# What a small binder needs to hold PqqD

The target is coenzyme PQQ synthesis protein D (PqqD) from Cyanophyceae.

Target sequence: MSILLKQLTSNQSEIAAQVLDGELIIINLSDGVYYSMDEIGADVWVLLEQGYSLSAISQTLSVAYNIPQNTIEDDLQALGQQLISENLVRVSEQDLSTQSSLPQLETIRDSYRSPILNIYRDMADMLALDPPMPDLKEVPWK

Starting binder: NEEEEEEDIIYRKVYVYNENGEKIEAYIKRRKGRPFYLYDEEGEEYEEYSEENGTRIFPFYSPRKKRWYAIVVDKDGKVIN

Folding the sequences together gives this model.
Amino acid sequence: MSILLKQLTSNQSEIAAQVLDGELIIINLSDGVYYSMDEIGADVWVLLEQGYSLSAISQTLSVAYNIPQNTIEDDLQALGQQLISENLVRVSEQDLSTQSSLPQLETIRDSYRSPILNIYRDMADMLALDPPMPDLKEVPWK
Amino acid sequence: NEEEEEEDIIYRKVYVYNENGEKIEAYIKRRKGRPFYLYDEEGEEYEEYSEENGTRIFPFYSPRKKRWYAIVVDKDGKVIN
């Protein structure tokens, strides 16, 4: 089922989300799973949080990056389904009448890239990305 | 599991954004079965981020920035900045 025209609402009481230098980090507080998206994905999330549909966001990105809108819609349909399946957003019962204008991007990135949701299901995955320092534990506060 | 292995204790330098939007350096510590704690360079705990105040600490690694960060969440699930 297409979700491009649906309003996706973040599960605010069950997640924590923050954008740091253009990278979005989401934590599912119920299971501790971490997620990240690069700059395009972070832009999409921010606009979703403002109440825009993926269709409206796709149109804004299409104009900004001169990419066919249906290409971006395919990307955002896939991302939205993934966000739903990870329980980070839900489909709202509200209609789309709250979306009368297209969103504006705060920043145009160097290029469009398909947003990818990176998923880290436990601390071991994150530790593997940056292994512990060799034993400097003598730096040793308690 | 016949003993409490020290390998369940993790020390890691992390970046945390404080309420003024400043990026501060902290050190995160985790013990088996316990939540994370944040310490300064002198080894003193940031009390405003302690479990006693209902906060939770979530470390993460940014591959793009090649840095560890921590997100601090209050008892209501809101990110503390």
């Amino acid at each position: 089922m297409s979700i491009l025209l649906k309003q996706l609402t973040s599960n605010q009481s069950e997640i924590a989300a923050q954008v740091l230098d253009g990278e979005l980090i989401i934590i599912n507080l119920s299971d501790g799973v971490y997620y990240s998206m690069d700059e395009i994905g972070a832009d999409v999330w921010v606009l979703l949080e403002q109440g825009y549909s993926l269709s409206a966001i796709s149109q804004t990105l299409s104009v900004a990056y001169n990419i066919p809108q249906n290409t971006i819609e395919d990307d955002l349909q896939a991302l939205g389904q993934q966000l739903i399946s990870e329980n980070l957003v839900r489909v709202s019962e509200q209609d789309l009448s709250t979306q009368s204008s297209l969103p504006q991007l705060e920043t145009i990135r160097d290029s469009y890239r398909s947003p990818i949701l990176n998923i880290y299901r436990d601390m071991a995955d994150m530790l593997a990305l940056d292994p512990p320092m060799p034993d400097l534990k003598e730096v040793p506060w308690k | 599991n016949e003993e409490e292995e020290e390998e369940d204790i993790i020390y890691r330098k992390v970046y945390v954004y404080n309420e003024n939007g400043e990026k501060i350096e902290a050190y995160i510590k985790r013990r088996k079965g316990r939540p994370f704690y944040l310490y300064d360079e002198e080894g003193e705990e940031y009390e405003e981020y302690s479990e006693e105040n209902g906060t939770r600490i979530f470390p993460f690694y940014s591959p793009r920035k090649k840095r560890w960060y921590a997100i601090v969440v209050d008892k209501d699930g809101k990110v503390i900045n």

Every structure and every binding outcome below was computed by a model; none was measured at the bench.

1. How does the I10L/Y11F/R12Y variant, with all its changes on the binder's first strand, compare with the best design so far, which here is the starting design? It probably matches it, so the starting design is kept. Arg12 gives up a salt bridge with the target's Asp130, and the new Tyr12 rests against Pro134 instead. Phe11 settles against Val139 and Trp141, where Tyr11 only grazed Trp141. Residue 10 stays marginal, brushing Leu127 before and Pro134 after. Perhaps the new nonpolar contact makes up for the lost charge pair.

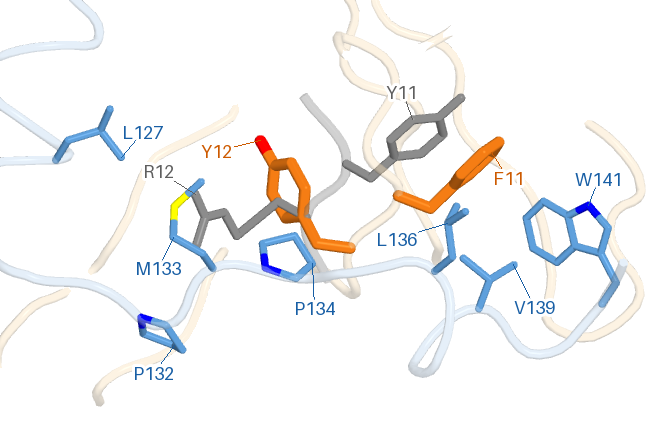
Y11F and R12Y beside the target's Met133, Pro134 and Trp141, with old side chains in gray, new ones in orange and target residues in blue. Only one of the repeated predictions is pictured each time, with dashes for its possible hydrogen bonds; only those that persist from model to model count as bonds in the text.

2. True or false: Y17K/Y69W, on the first and fifth strands, makes the binder a weaker partner for PqqD? False; it is predicted to bind better, and both changes are carried forward. Tyr17 lay against the target's Leu20. Lys17 keeps that contact, and its side chain adds a hydrogen bond to the backbone of Val19. Trp69 still covers Leu20, as Tyr69 did, and also reaches Asp21. A long, charged side chain and a broad aromatic one both seem to suit this mixed patch, though the binder also shifts on the target and the changes were not tested apart.

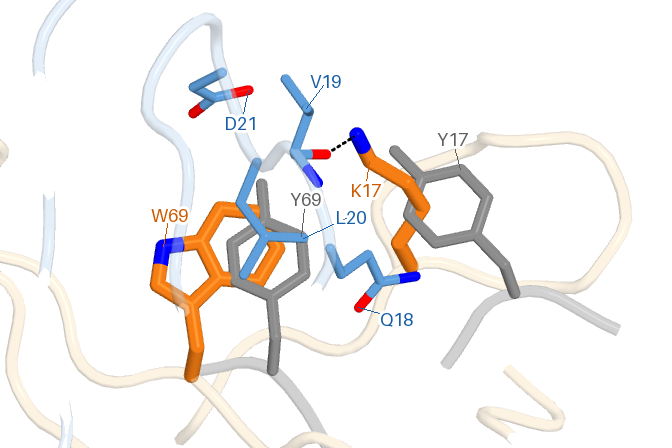
Y17K and Y69W beside the target's Val19, Leu20 and Asp21.

3. Does R30Y/Y39P, on the second and third strands, improve predicted binding over the best design so far? No, binding is expected to decline, and neither change is kept. Arg30 had only brushed the target's Trp141, and Tyr39 had brushed the stretch from Val139 to Lys142; their replacements hold no lasting contact. The binder also moves, and Lys29 loses Trp141 while Phe36 loses Leu127. Proline cannot supply a backbone N–H for strand pairing, so Y39P may disturb the third strand, but the pairing with R30Y leaves the blame unsettled.

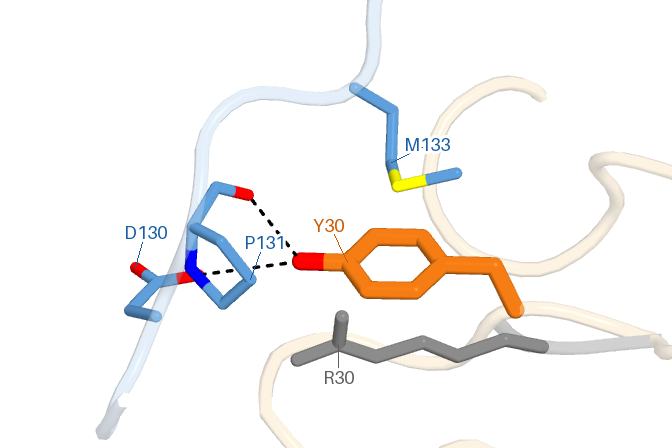
R30Y near the target's Asp130, Pro131 and Met133, with the old binder laid onto the new pose.

4. Would R12P/F58W, on the first and fourth strands, impair recognition of PqqD? Not according to the model: recognition holds steady, and the best design so far stays in place. Arg12 now starts with a side-chain hydrogen bond to the backbone of the target's Leu127, and Pro12 loses it. Trp58 keeps Phe58's contacts with Ile27 and Leu29 and extends to Leu127 and Pro132. Arg30 also picks up a salt bridge with Asp130, while Tyr11 and Lys29 lose contacts. The larger aromatic surface may offset what is lost at position 12.

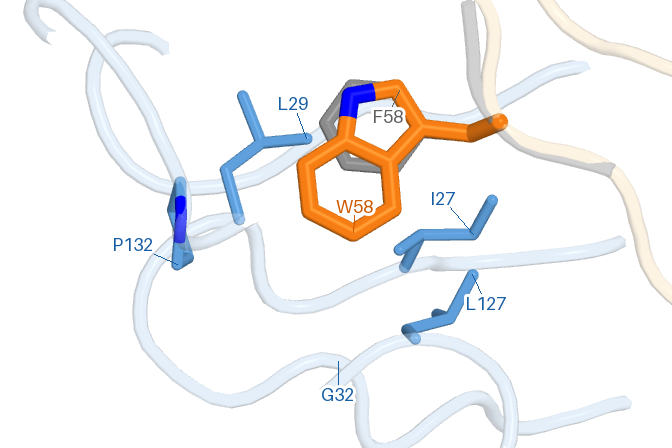
F58W beside the target's Ile27, Leu29, Leu127 and Pro132, with the old binder laid onto the new pose.

5. Quick check on Y11F/G77M, one change on the first strand and one in a loop: gain, loss or wash? A predicted loss, so both are dropped. Tyr11 sat against the target's Met133 and Leu136, whereas Phe11 only skims Met133. Met77 does gain a contact with Leu29, which Gly77 merely grazed. Elsewhere, Phe36 comes away from Leu127, and Arg56 loses its hydrogen bond to the backbone of Leu29. The weakened hold at position 11 may matter, but Met77 could equally be at fault.

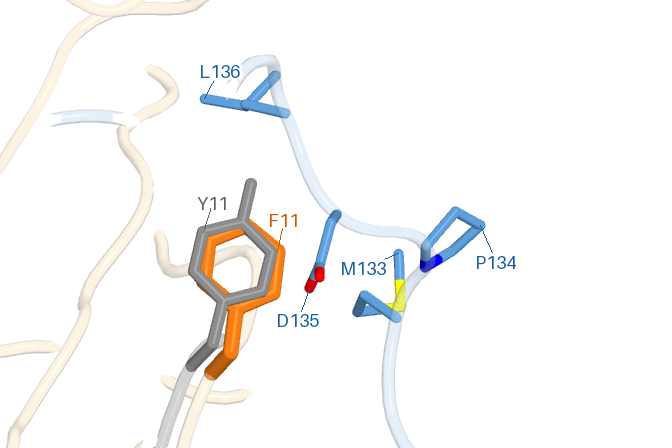
Y11F near the target's Met133, Pro134 and Leu136.

6. Does K17R/K23Q, on the first and second strands, give PqqD a stronger partner than the best design so far? No, it is predicted to be a weaker one, and the lysines stay. Arg17 still lies along the target's Leu20 and forms a salt bridge with Asp21, but the hydrogen bond from Lys17 to the backbone of Val19 is gone. Gln23 loses even the light touch Lys23 had on Asp21. Lys65 and Arg67 also lose polar contacts with Asp21. A positive charge at position 17 does not seem to be enough by itself, though K23Q may share the blame.

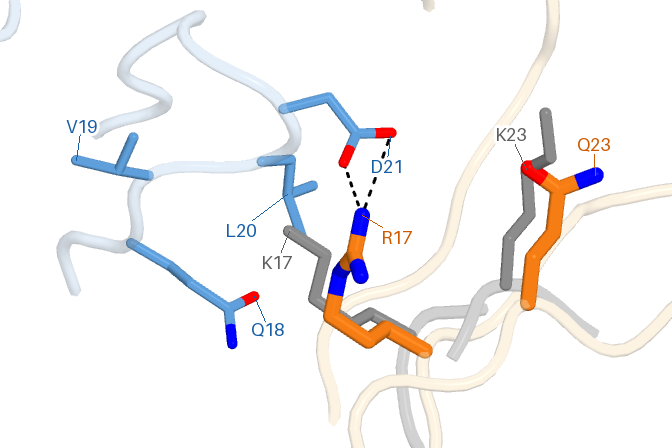
K17R and K23Q beside the target's Val19, Leu20 and Asp21.

7. How does K29I/R31F/N81L, with two changes on the second strand and one in a loop, compare with the best design so far? It probably performs the same, and nothing is carried forward. Lys29 covered the target's Val139 and Trp141; Ile29 only brushes Val139. Arg31 also lay on Trp141, and Phe31 finds no lasting contact. At position 81, the binder's backbone loses its hydrogen bond to Gln18. Arg12 and Tyr61 gain contacts elsewhere, which may balance the books.

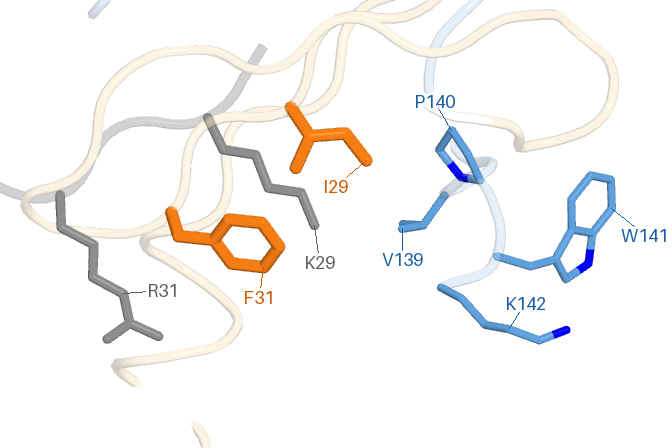
K29I and R31F near the target's Val139, Pro140 and Trp141.

8. True or false: K13A/Y39F, on the first and third strands, weakens predicted binding? True, it comes out weaker, and the best design so far is unchanged. Position 13 matters little to the contacts: Lys13 had no lasting one, and Ala13 just skims the target's Met133. Phe39 even sits more firmly on Val139 than Tyr39 did. The losses lie elsewhere, including the salt bridge between Arg67 and Asp21 and the backbone hydrogen bond from Asn81 to Gln18. The contacts at the changed residues do not explain the decline.

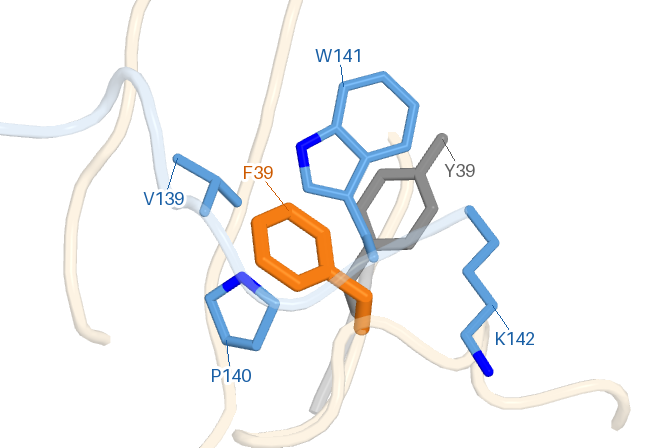
Y39F beside the target's Val139, Pro140 and Trp141.

9. Is the S50R/I71A/V73P variant, with one loop change and two on the fifth strand, predicted to improve on the best design so far? No, binding falls sharply, and all three changes are rejected. Ile71 had nestled among the target's Leu20, Ile25 and Ile27, and Val73 had covered Leu29, while Ser50 touched nothing lastingly. The model no longer places the variant reliably, so its new contacts cannot be read. Alanine offers less nonpolar surface than isoleucine, and proline is a poor fit for a strand; either could contribute to the collapse.

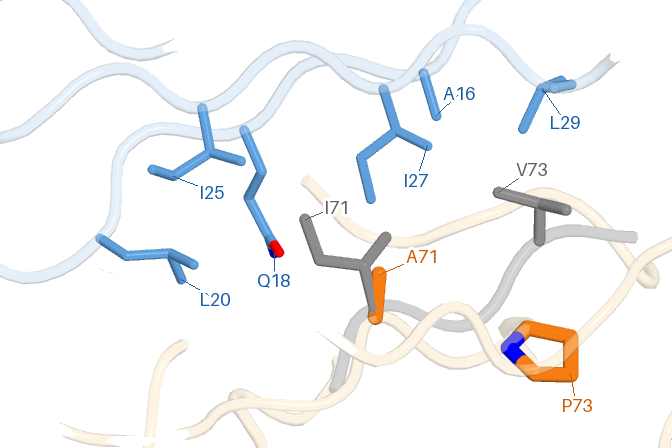
I71A and V73P near the target's Leu20, Ile25, Ile27 and Leu29, with the variant laid onto the earlier design's pose.

10. Would K23L/F58Y/R64L, on the second strand, the fourth strand and a loop, impair recognition of PqqD? The model says no: recognition improves, and all three changes join the best design so far. Leu23 rests against the target's Asp21, which Lys23 only grazed. Tyr58 keeps Phe58's contacts with Ile27 and Leu29 and adds Tyr34. Leu64 keeps Arg64's contact with Asp38 and adds Glu23. The binder shifts too, bringing Tyr27 onto Pro140 and Trp141. Better surface contact is a likely theme, but no single change can claim the gain.

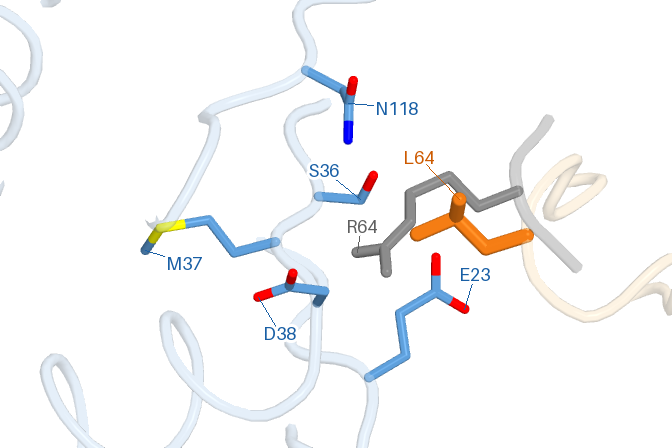
R64L beside the target's Glu23 and Asp38.

11. Quick check on I10Y/I71N, on the first and fifth strands: gain, loss or wash? A large predicted loss, and neither change survives. Ile10 had no lasting contact, and Tyr10 only brushes the target's Lys137. Ile71 had been seated against Leu20, Ile25 and Ile27; Asn71 skims Leu20 and Ile27 and leaves Ile25. Putting a polar side chain into a greasy pocket is a plausible cause, although I10Y came along with it.

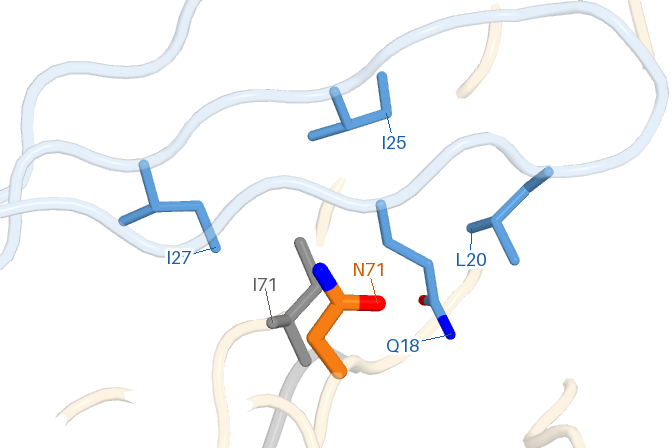
I71N among the target's Leu20, Ile25 and Ile27.

12. Does R12N/L23M, on the first and second strands, make a stronger partner than the best design so far? No, an equivalent one by prediction, so Arg12 and Leu23 remain. Arg12 now pairs with the target's Asp135; Asn12 gives up that salt bridge and lies against Met133 and Pro134. Met23 trades Leu23's contact with Asp21 for one with Leu20. Since leucine and methionine are both nonpolar, this edge of the interface may accept either.

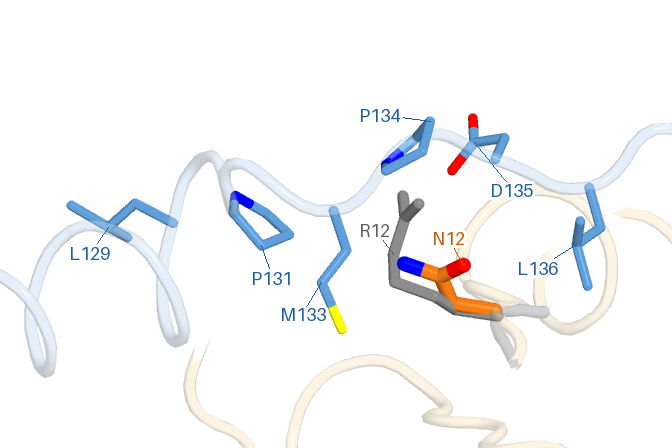
R12N near the target's Met133, Pro134 and Asp135.

13. How does Y27F/L64S, on the second strand and in a loop, compare with the best design so far? The two are probably level, and the earlier residues are retained. Phe27 keeps Tyr27's contacts with the target's Pro140 and Trp141 but loses Leu136. Ser64 swaps Leu64's surface contact with Glu23 and Asp38 for a hydrogen bond to Glu23. That polar contact may compensate for the smaller side chain.

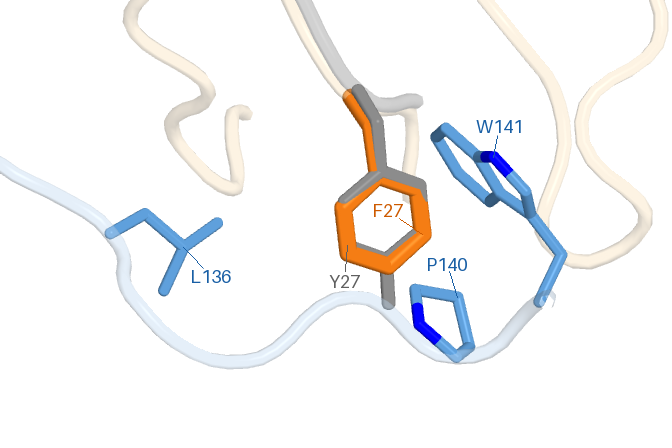
Y27F beside the target's Leu136, Pro140 and Trp141.

14. True or false: I10T/E19K/L64R, with one first-strand change and two in loops, makes a weaker binder? True, the model expects weaker binding, and the variant is set aside. Thr10 actually gains a hydrogen bond to the target's Asp135, and position 19 has no lasting contact either way. Arg64, however, gives up Leu64's contact with Glu23 and Asp38 and lies close to the target's Arg113. Repulsion between like charges is a reasonable suspect, though the other changes are not cleared.

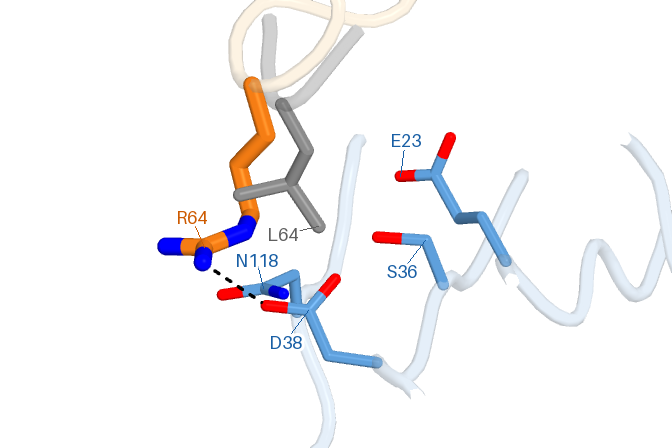
L64R near the target's Glu23 and Asp38.

15. Does V16F/F36W, on the first strand and in a loop, improve predicted binding over the best design so far? Yes, it does, and both changes are carried forward. Yet neither position has a lasting contact with the target, before or after. The contacts therefore do not explain the gain. Larger aromatic side chains might help the binder hold its own shape, but that is only a guess.

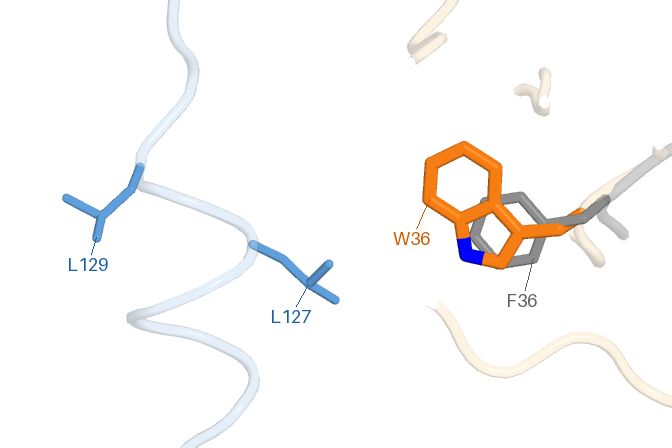
F36W in the neighborhood of the target's Leu127 and Leu129.

16. Would Y11F/E44P/P63S, on the first strand and in two loops, impair recognition of PqqD? Yes, severely, by prediction, and the best design so far is kept. Tyr11 had rested on the target's Pro134 and Leu136, and Pro63 on Tyr120; Phe11 and Ser63 hold nothing lasting. Glu44 had no such contact to lose. The binder shifts, and Lys65 comes off Glu23 while Ile71 comes off Leu20. Losing nonpolar contact at position 63 may contribute, but the changes cannot be separated.

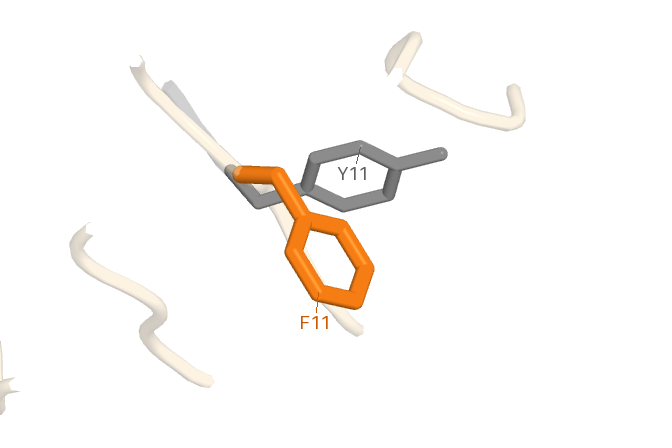
Y11F with the old binder laid onto the new pose, where no target residue is close enough to be drawn.

The overall best is the design carrying V16F, Y17K, K23L, F36W, F58Y, R64L and Y69W, predicted to bind far better than the starting binder.

Final binder: NEEEEEEDIIYRKVYFKNENGELIEAYIKRRKGRPWYLYDEEGEEYEEYSEENGTRIYPFYSPLKKRWWAIVVDKDGKVIN

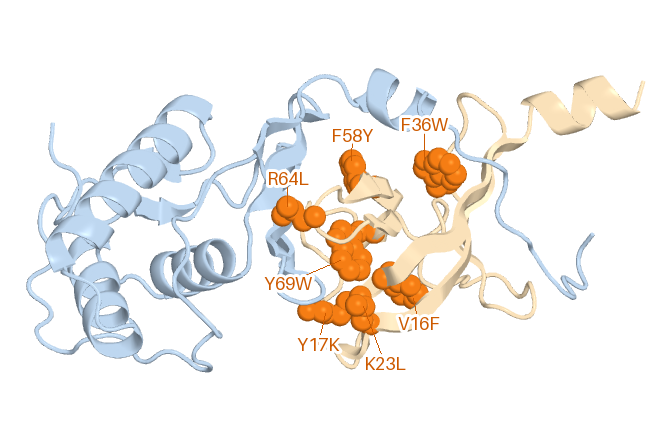
The whole final complex, with PqqD in pale blue, the binder in pale orange and the side chains that differ from the start as orange spheres.

What does PqqD want from a binder? The predictions favor a nonpolar core flanked by well-placed polar contacts. Ile71 sits at the center, against the target's Leu20, Ile25 and Ile27. Both variants that replaced it, with alanine or asparagine, fell far behind, so a bulky nonpolar side chain looks safest there, even though other changes came along each time. Position 58 favors an aromatic residue: tyrosine belongs to the final design, and tryptophan held level. Trp69 covers Leu20 and Ile25 and also hydrogen-bonds to Glu23.

Around that core, Lys17 reaches the backbone of Val19, and arginine looks like a poorer substitute. Lys65 pairs with Asp21, and Ser62 hydrogen-bonds to Glu23, though neither was varied. Position 23 appears to favor leucine or methionine. Position 64 does well with leucine and tolerates serine, while arginine is best avoided near the target's Arg113.

Some places are more forgiving. Position 12 kept its standing as tyrosine, proline or asparagine, so its salt bridge seems replaceable. Tyr11 is less clear: phenylalanine ranked level in one combination and lower in others, which makes tyrosine the cautious choice. Prolines introduced at strand positions 39 and 73 accompanied losses, but always with other changes. And V16F/F36W is a reminder that a predicted gain need not come with a new contact to the target.